# Mutating a nanobody against TonB

An asparagine on one helix of the target offers its amide side chain to the CDR3 loop of a nanobody (VHH). The target is Protein TonB from Catalinimonas alkaloidigena, and the site around this asparagine combines helices, loops and a little strand. All structures here are computed, and each effect on binding is a judgment drawn from a model's assessment of the interface, with nothing measured.

Target sequence: MPEPVGGKAAFGNYLSKTLTYPKLARKEKIQGRVFVEFIVEKDGSLTNARIVKGIGGGCDEEALKAINASSPWIPGKHEGTLTRVRMIIPITFTL

Starting nanobody: EVQLVESGGGLVQPGGSLRLSCAASGRTSDTHGAGWYRQAPGKGRELVAGILFLLGTTGYADSVKGRFTISRDNAKNTLYLQMNSLRPEDTAVYYCAFPRLNTTPRRIGTQYYWGQGTLVTVSS

A model of the two together, with the target as the first chain:
């Protein structure tokens, strides 16, 4: 399976430091999980990033930016061979 | 644009060490991280080590964990790869790469700026 640089714990810390709660979402009290889909390519680059399920208020755009800026990822392997892997990652926004 | 120049490659015996450098210039303020890649003859290019600039977080391919260390000197805008305990299978052209952000927010992909590469040969 692909991994973010530094593993899951470092990724959580990265998100907490990178995500900016949008002013509109804060004003409107929008909270929840944004589900981001993307492909981790064989070279660790991220492609085809999109929102599968969003919450609006600018949170969806913040989640996409954070995922893209987490590149590169450590690519996945299947039977010892580097392979493309589709990921869906929840990004949590909580006031 | 970002320009990248690798240096430090060469011929080294098994068990030896080398330190690769990647001098970055241009508009590097738009970059969030970097990586070292390698391409052995007849093989595809693979990520060896990655670093994210915000927290200095690093990650490594399994084949080099414990032997290679990626680091960055922000003041000199230079990326390093310290390679210890080198093996013949580490022979490859090594490239540094800096990801760049695409401008299309809903269908975002990452592309890279690449250097010209530096050859590392591990042989007795």
């Amino acid at each position: 399976m692909p991994e973010p640089v530094g593993g899951k714990a470092a990724f959580g810390n990265y998100l907490s430091k990178t995500l900016t709660y949008p002013k509109l979402a804060r004003k409107e009290k929008i909270q929840g999980r944004v589900f981001v889909e993307f492909i981790v390519e064989k070279d660790g680059s991220l492609t085809n990033a999109r929102i599968v399920k969003g919450i609006g208020g600018g949170c969806d755009e913040e989640a996409l930016k954070a995922i893209n800026a987490s590149s590169p990822w450590i690519p996945g392997k299947h039977e010892g061979t580097l392979t493309r892997v589709r990921m869906i990652i929840p990004i949590t926004f909580t006031l | 644009e970002v320009q990248l120049v690798e240096s430090g490659g060469g011929l080294v015996q098994p068990g030896g060490s080398l330190r690769l450098s990647c001098a970055a210039s241009g508009r590097t303020s738009d970059t969030h991280g970097a990586g070292w890649y390698r391409q052995a003859p007849g093989k595809g290019r693979e990520l060896v080590a990655g670093i994210l600039f915000l927290l200095g977080t690093t990650g490594y391919a399994d084949s080099v964990k414990g032997r290679f260390t990626i680091s960055r000197d922000n003041a000199k805008n230079t990326l390093y790869l310290q390679m210890n305990s080198l093996r013949p299978e580490d022979t490859a052209v090594y490239y540094c790469a800096f990801p760049r952000l695409n401008t299309t927010p809903r269908r975002i992909g990452t592309q890279y700026y690449w250097g010209q590469g530096t050859l590392v040969t591990v042989s007795s």

Numbering is sequential along each chain, with no antibody scheme applied. Target residues are always marked as such, and all others belong to the nanobody.

At the start, L101, I108 and T110 of CDR3 gather around that asparagine, target N68. CDR2 lies against target V5, G6, N13 and K17, while framework L47 covers target P72, I74 and P75. Each candidate is made from the parent, the best design so far, and compared with it.

## Candidate 1: L54R

What happens when a CDR2 leucine becomes arginine?

Prediction: The modelled interaction gets weaker, and the parent stays.

L54 rests against target K17. Arginine keeps that contact and adds a hydrogen bond to the lysine's backbone, while D62 gains a salt bridge to target K77. However, L52 leaves target S70 and Y112 loses its hydrogen bond to target S71, which may outweigh the gains.

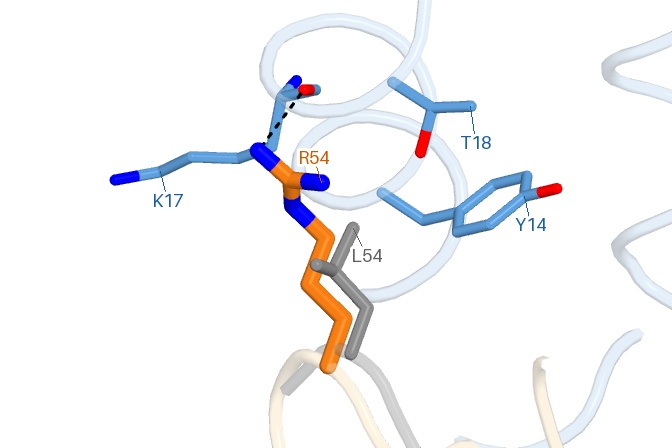
L54R beside target Y14, K17 and T18, with the old side chain gray, the new one orange and target residues blue. Each close-up shows one of several predicted models, with close polar atoms joined by dashes; only those that persist from model to model count as bonds in the text.

## Candidate 2: G59Y and N102K

How do a tyrosine in CDR2 and a lysine in CDR3 fare?

Prediction: The pair is predicted to be very harmful and is dropped.

In the parent, G59 only grazes target V5, G6 and I74, and N102 grazes target N68. The candidate cannot be placed reliably on the target. A ring may not fit where glycine sits, but this pair does not isolate either mutation.

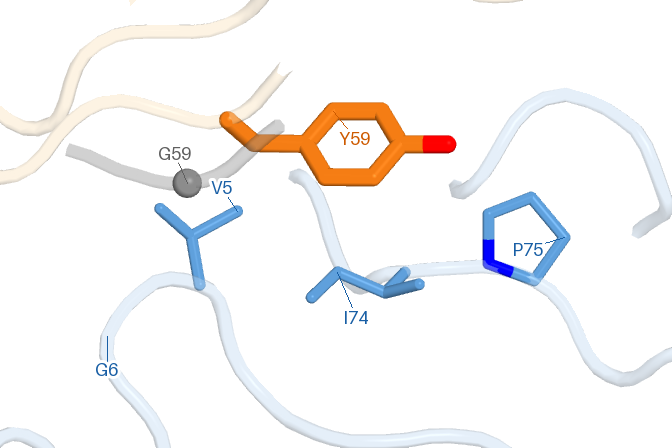
G59Y with target V5, G6, I74 and P75.

## Candidate 3: R100P, T103I and Q111E

What follows from changing these CDR3 positions together?

Prediction: The predicted effect is strongly negative, so the parent stands.

None of the original residues touches the target steadily, yet the candidate has no dependable binding pose. Contacts do not explain this. Proline restricts the backbone and might reshape the loop.

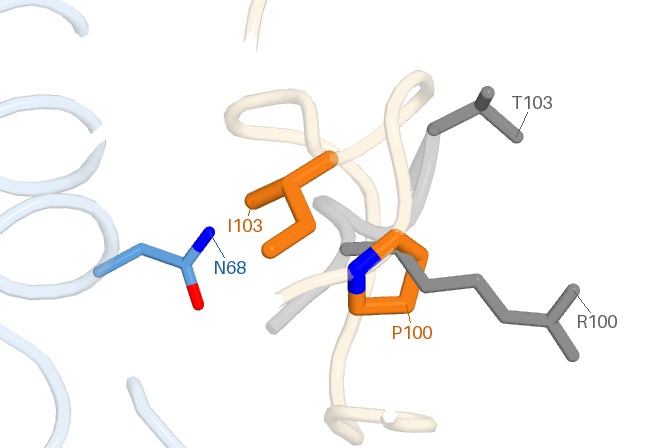
T103I and R100P with target N68, the candidate laid onto the parent's pose.

## Candidate 4: G59W

What does tryptophan alone do at position 59?

Prediction: The modelled interaction gets much weaker, and the mutation is discarded.

Again no trustworthy pose emerges, and here a single mutation is responsible. Glycine's light touch on target V5, G6 and I74 may reflect a tight space, or CDR2 may need its backbone freedom.

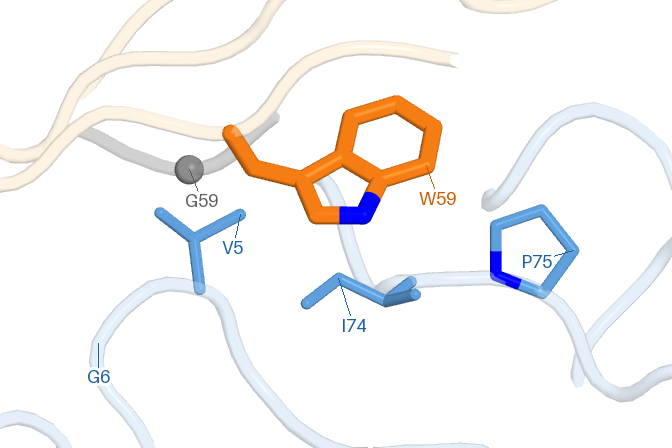
G59W with target V5, G6, I74 and P75.

## Candidate 5: L54M, G59R and G109T

What if methionine replaces L54 while two glycines gain side chains?

Prediction: The set is predicted to be very harmful and is not kept.

In the parent, L54 meets target K17, and G109 skims target L46, T47 and N68. The candidate's placement is too uncertain to show new contacts. Given candidate 4, replacing G59 is the likeliest cause.

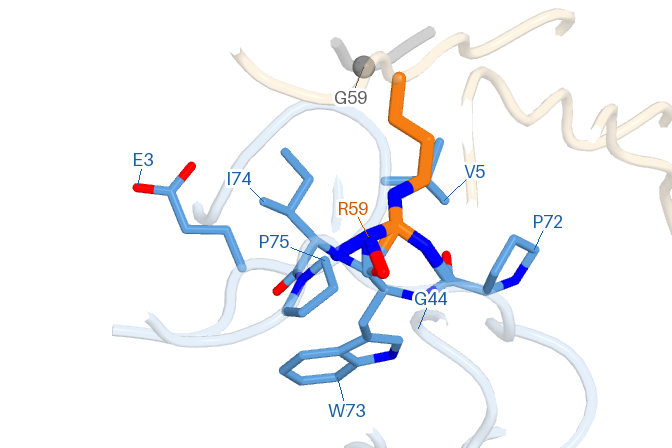
G59R amid target residues including V5, P72, W73 and I74.

## Candidate 6: R106Y

Does an aromatic ring in place of a CDR3 arginine matter?

Prediction: The mutation is predicted to be harmless but brings no advantage, so the parent stays.

R106 only brushes target A49, R50, I51 and L64, and tyrosine finds no lasting contact. T57 gains target A10, while I108 loses a backbone hydrogen bond to target A49 and T110 leaves target S71. Position 106 appears peripheral.

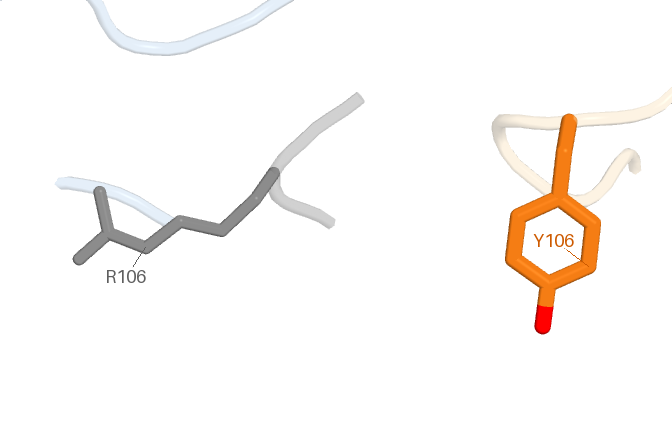
R106Y, with the parent laid onto the new pose and no target residue close enough to draw.

## Candidate 7: G33S and L55I

What comes of a serine in CDR1 and an isoleucine in CDR2?

Prediction: The modelled interaction gets stronger, and this becomes the parent.

G33 has no steady contact, whereas serine hydrogen-bonds to the backbone of target S71. L55 touches target N13 and K17, while isoleucine, which branches closer to the backbone, lies against target A10, Y14 and K17. L52 also reaches target Y14, although H32 and I108 lose some contacts. Both the new bond and the fit along the helix may contribute.

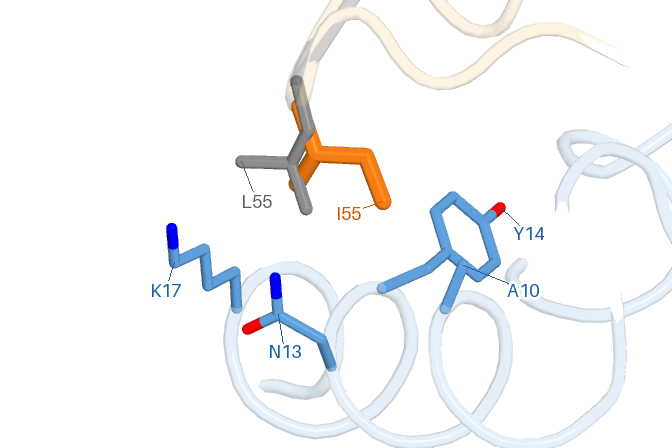
L55I with target A10, N13, Y14 and K17.

## Candidate 8: L54R, N102A and Q111E

How does L54R behave in this parent, alongside two CDR3 mutations?

Prediction: The predicted effect is positive, and all three are carried forward.

L54 touches target K17 and T18, while arginine touches target K17 and bonds to its backbone. Positions 102 and 111 have no steady contact before or after. Elsewhere, H32 gains target A69, L101 gains target K65 and I108 gains target E61. Since L54R alone is unfavorable in the starting design, the benefit may come from its companions or from the changed parent.

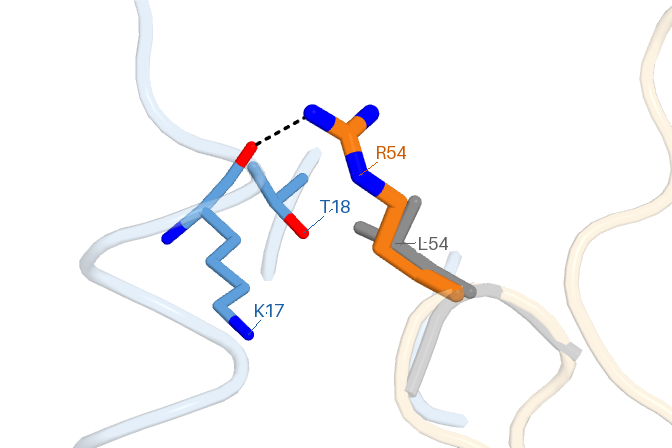
L54R with target K17 and T18.

## Candidate 9: G59E, L101T and T110R

What do new charges at 59 and 110 and a threonine at 101 do?

Prediction: They are predicted to be very harmful, and the parent is unchanged.

The parent's L101 lies against target K65, N68 and A69, and T110 hydrogen-bonds to target N68. The candidate has no reliable pose. Disturbing these contacts, replacing G59, or both could be responsible.

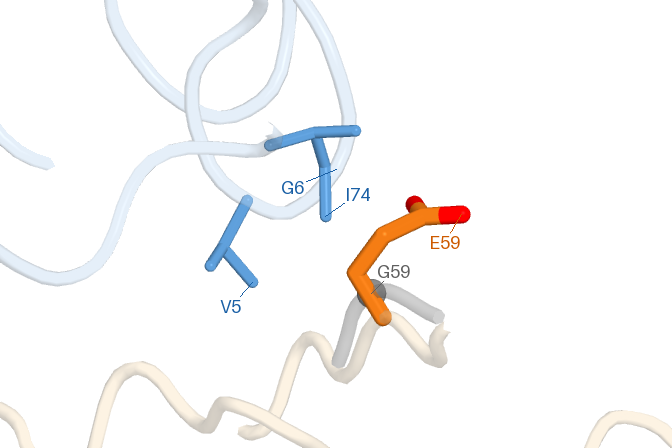
G59E with target V5, G6 and I74.

## Candidate 10: D30G, S33G and T57S

What is the effect of trimming side chains in CDR1 and CDR2?

Prediction: The modelled interaction gets weaker, so these mutations are left behind.

Position 30 has no steady contact either way. S33G removes the hydrogen bond to target S71. S57 keeps target V5 and bonds to its backbone, but lacks threonine's contacts with target G6 and A10. L101 and I108 also leave target K65. New hydrogen bonds from Y37 and T110 apparently do not compensate.

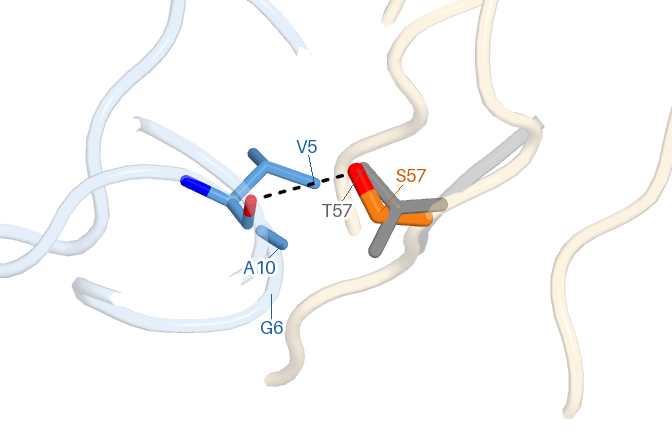
T57S with target V5, G6 and A10.

## Candidate 11: G109T

What does threonine at CDR3 position 109 do by itself?

Prediction: The mutation is predicted to be helpful and joins the parent.

Like glycine, threonine only skims target N68. Neighboring I108 now nestles against that asparagine and I55 against target K17, while Y112 loses a hydrogen bond to the backbone of target L46. Threonine may steady the loop. The result also suggests that G109T is not the problem in candidate 5.

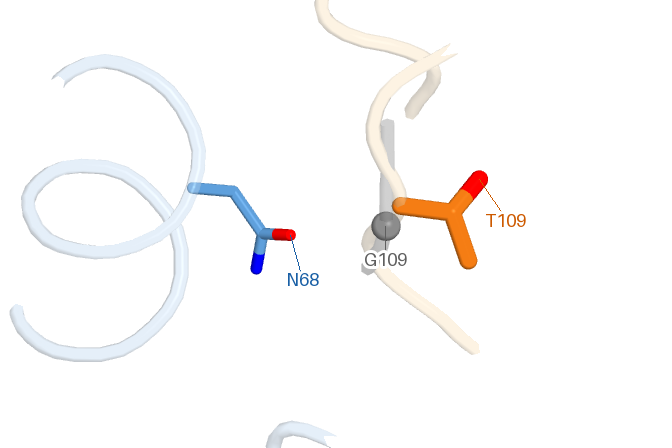
G109T with target N68.

## Candidate 12: L52S, R54T and I55H

How does CDR2 respond to serine, threonine and histidine?

Prediction: The predicted effect is strongly negative, and the parent remains.

L52 spans target V5, Y14 and S70, whereas serine scarcely reaches target V5. H55 keeps target N13 and K17 but loses target A10 and Y14. T54 touches target Y14 and K17 without arginine's hydrogen bond. Thinner hydrophobic packing is a plausible cause, though no mutation is isolated.

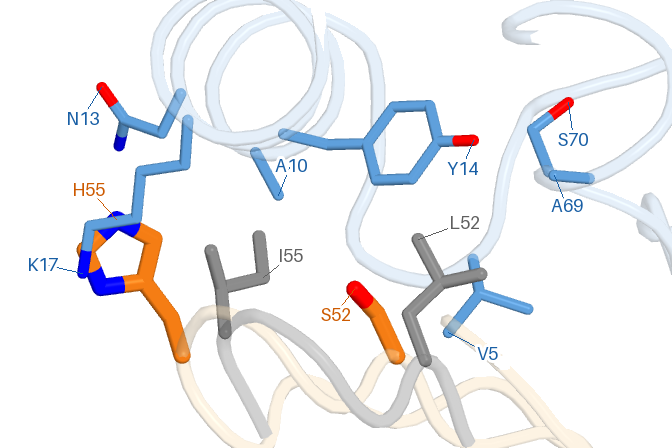
I55H and L52S with target residues including V5, A10, Y14 and K17.

## Candidate 13: T103I

What changes with isoleucine alone at CDR3 position 103?

Prediction: The predicted effect is neutral, and the mutation is not adopted.

Threonine grazes target K65, and isoleucine makes fuller contact, as suits a hydrophobic group beside lysine's long carbon chain. I55 loses target K17, so the changes may cancel.

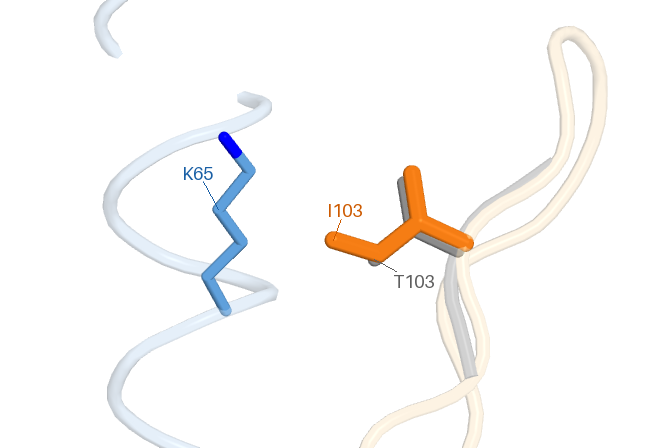
T103I with target K65.

## Candidate 14: L52F, T103E and Y112N

What if CDR2 gains a ring while CDR3 loses one and gains an acid?

Prediction: The modelled interaction gets far weaker, and the set is dropped.

F52 keeps leucine's partners, but I55 loses target Y14 and T57 loses target V5, perhaps through crowding. N112 gives up tyrosine's contact with target S45 and its hydrogen bond to target S71. E103 forms no steady salt bridge with target K65. Any of these could contribute.

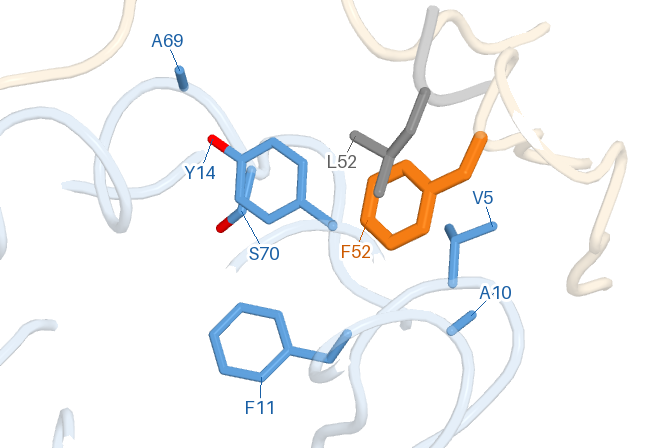
L52F with target residues including V5, F11, Y14 and S70.

## Candidate 15: T57H, P99V and T110H

How do two histidines and a valine affect the interface?

Prediction: The modelled interaction stays about the same, so the parent is retained.

H57 keeps threonine's contacts with target V5, G6 and A10, and position 99 remains at the margin. H110 still hydrogen-bonds to target N68 and adds target S71. H32 gains bonds to target S71, but R54, I55 and L101 each lose a partner. Gains and losses seem to balance.

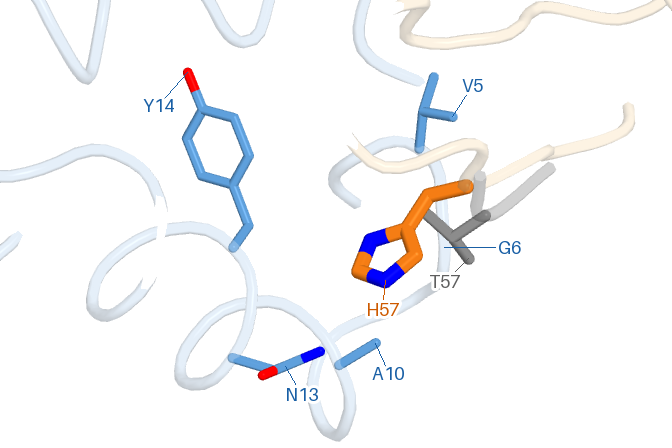
T57H with target V5, G6, A10, N13 and Y14.

## Candidate 16: I55F, G59P and I108V

What results from resizing two isoleucines and putting proline at 59?

Prediction: The combination is predicted to be very harmful and is set aside.

In the parent, I55 lies along the helix bearing target Y14, and I108 along target E61, L64, K65 and N68. No credible pose shows what their replacements do. G59 is again a suspect, since proline has little of glycine's flexibility.

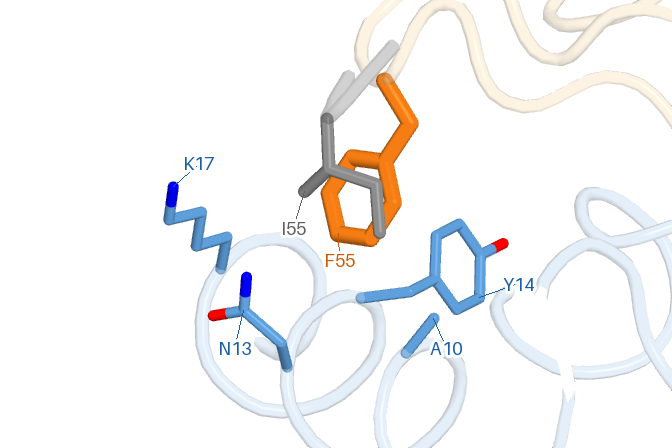
I55F with target A10, N13, Y14 and K17.

## Candidate 17: S33R, L101I and T109M

What does an arginine in CDR1 bring, together with isoleucine and methionine in CDR3?

Prediction: The predicted effect is strongly negative, leaving the parent in place.

R33 trades serine's bond to target S71 for bonds to the backbone of target A69 and S70, and spreads across target Y14 and P72. Meanwhile H32 loses target A69, and L52 loses target Y14 and S70, so arginine may be displacing its neighbors. I101 exchanges target K65 for target A69, and position 109 still only skims target N68.

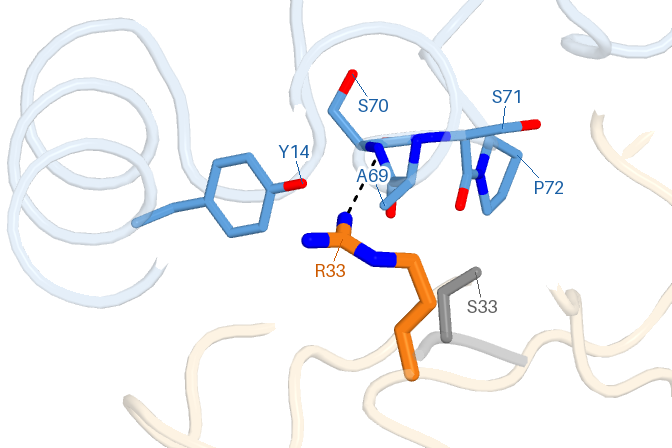
S33R with target Y14, A69, S70, S71 and P72.

## Candidate 18: P99G, A102R and T103I

What happens when CDR3 takes on glycine, arginine and isoleucine?

Prediction: The modelled interaction gets stronger, and this becomes the parent.

P99 brushes target S71 and P72, while glycine has no steady contact. Position 102 still has no lasting partner, and 103 still grazes target K65. Elsewhere, H32 bonds to the backbone of target A69, R54 reaches target Y14 and L101 reaches target A69, while T57 loses target G6 and Y112 loses target S45. The benefit appears indirect, perhaps from a change in loop shape, and cannot be assigned to one mutation.

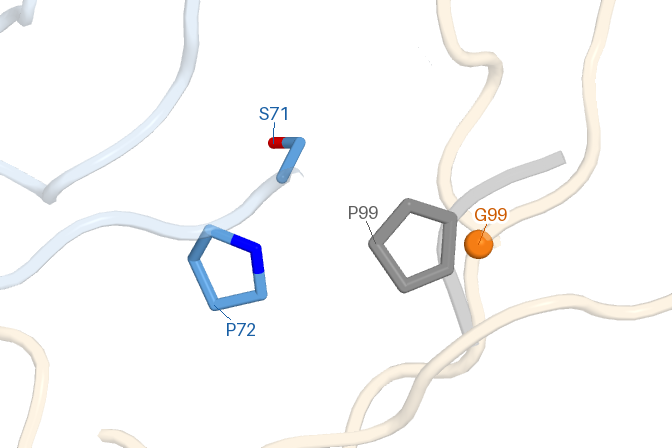
P99G with target S71 and P72.

## The resulting design

Candidate 18 is the best overall, with a predicted interaction far stronger than the starting design's and a confidently modelled interface. Relative to the start, it carries G33S, L54R, L55I, P99G, N102R, T103I, G109T and Q111E.

Final nanobody: EVQLVESGGGLVQPGGSLRLSCAASGRTSDTHSAGWYRQAPGKGRELVAGILFRIGTTGYADSVKGRFTISRDNAKNTLYLQMNSLRPEDTAVYYCAFGRLRITPRRITTEYYWGQGTLVTVSS

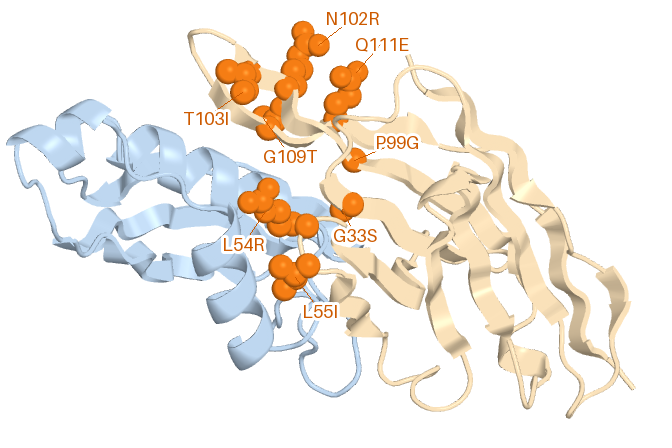
The whole final complex, with the target pale blue, the nanobody pale orange and side chains that differ from the start as orange spheres.

## What this target wants from a binder

The predictions favor medium-sized aliphatic side chains, L52 and I55, over the patch formed by target V5, A10, Y14 and K17. T57 extends this packing, T58 pairs its backbone with target G6, and framework L47 covers target P72 and I74. R54 bonds to the backbone of target K17, but its predicted value depends on context. In CDR1, a small hydrogen-bonding serine at 33 suits the backbone of target S71, next to H32 on target A69.

Around target N68, the favored design sets hydrophobic L101 and I108 against the helix, with a hydrogen-bonding residue at 110 and Y112 reaching target S71. Threonine is preferred to glycine at 109 despite hardly touching the target.

Above all, the predictions favor keeping G59, since every candidate that replaces it loses a reliable pose, though only tryptophan is tested alone. They also caution against polar or aromatic replacements at 52 and 55, arginine at 33, proline at 100 and a short side chain at 112, each of which is seen only in combination with other mutations.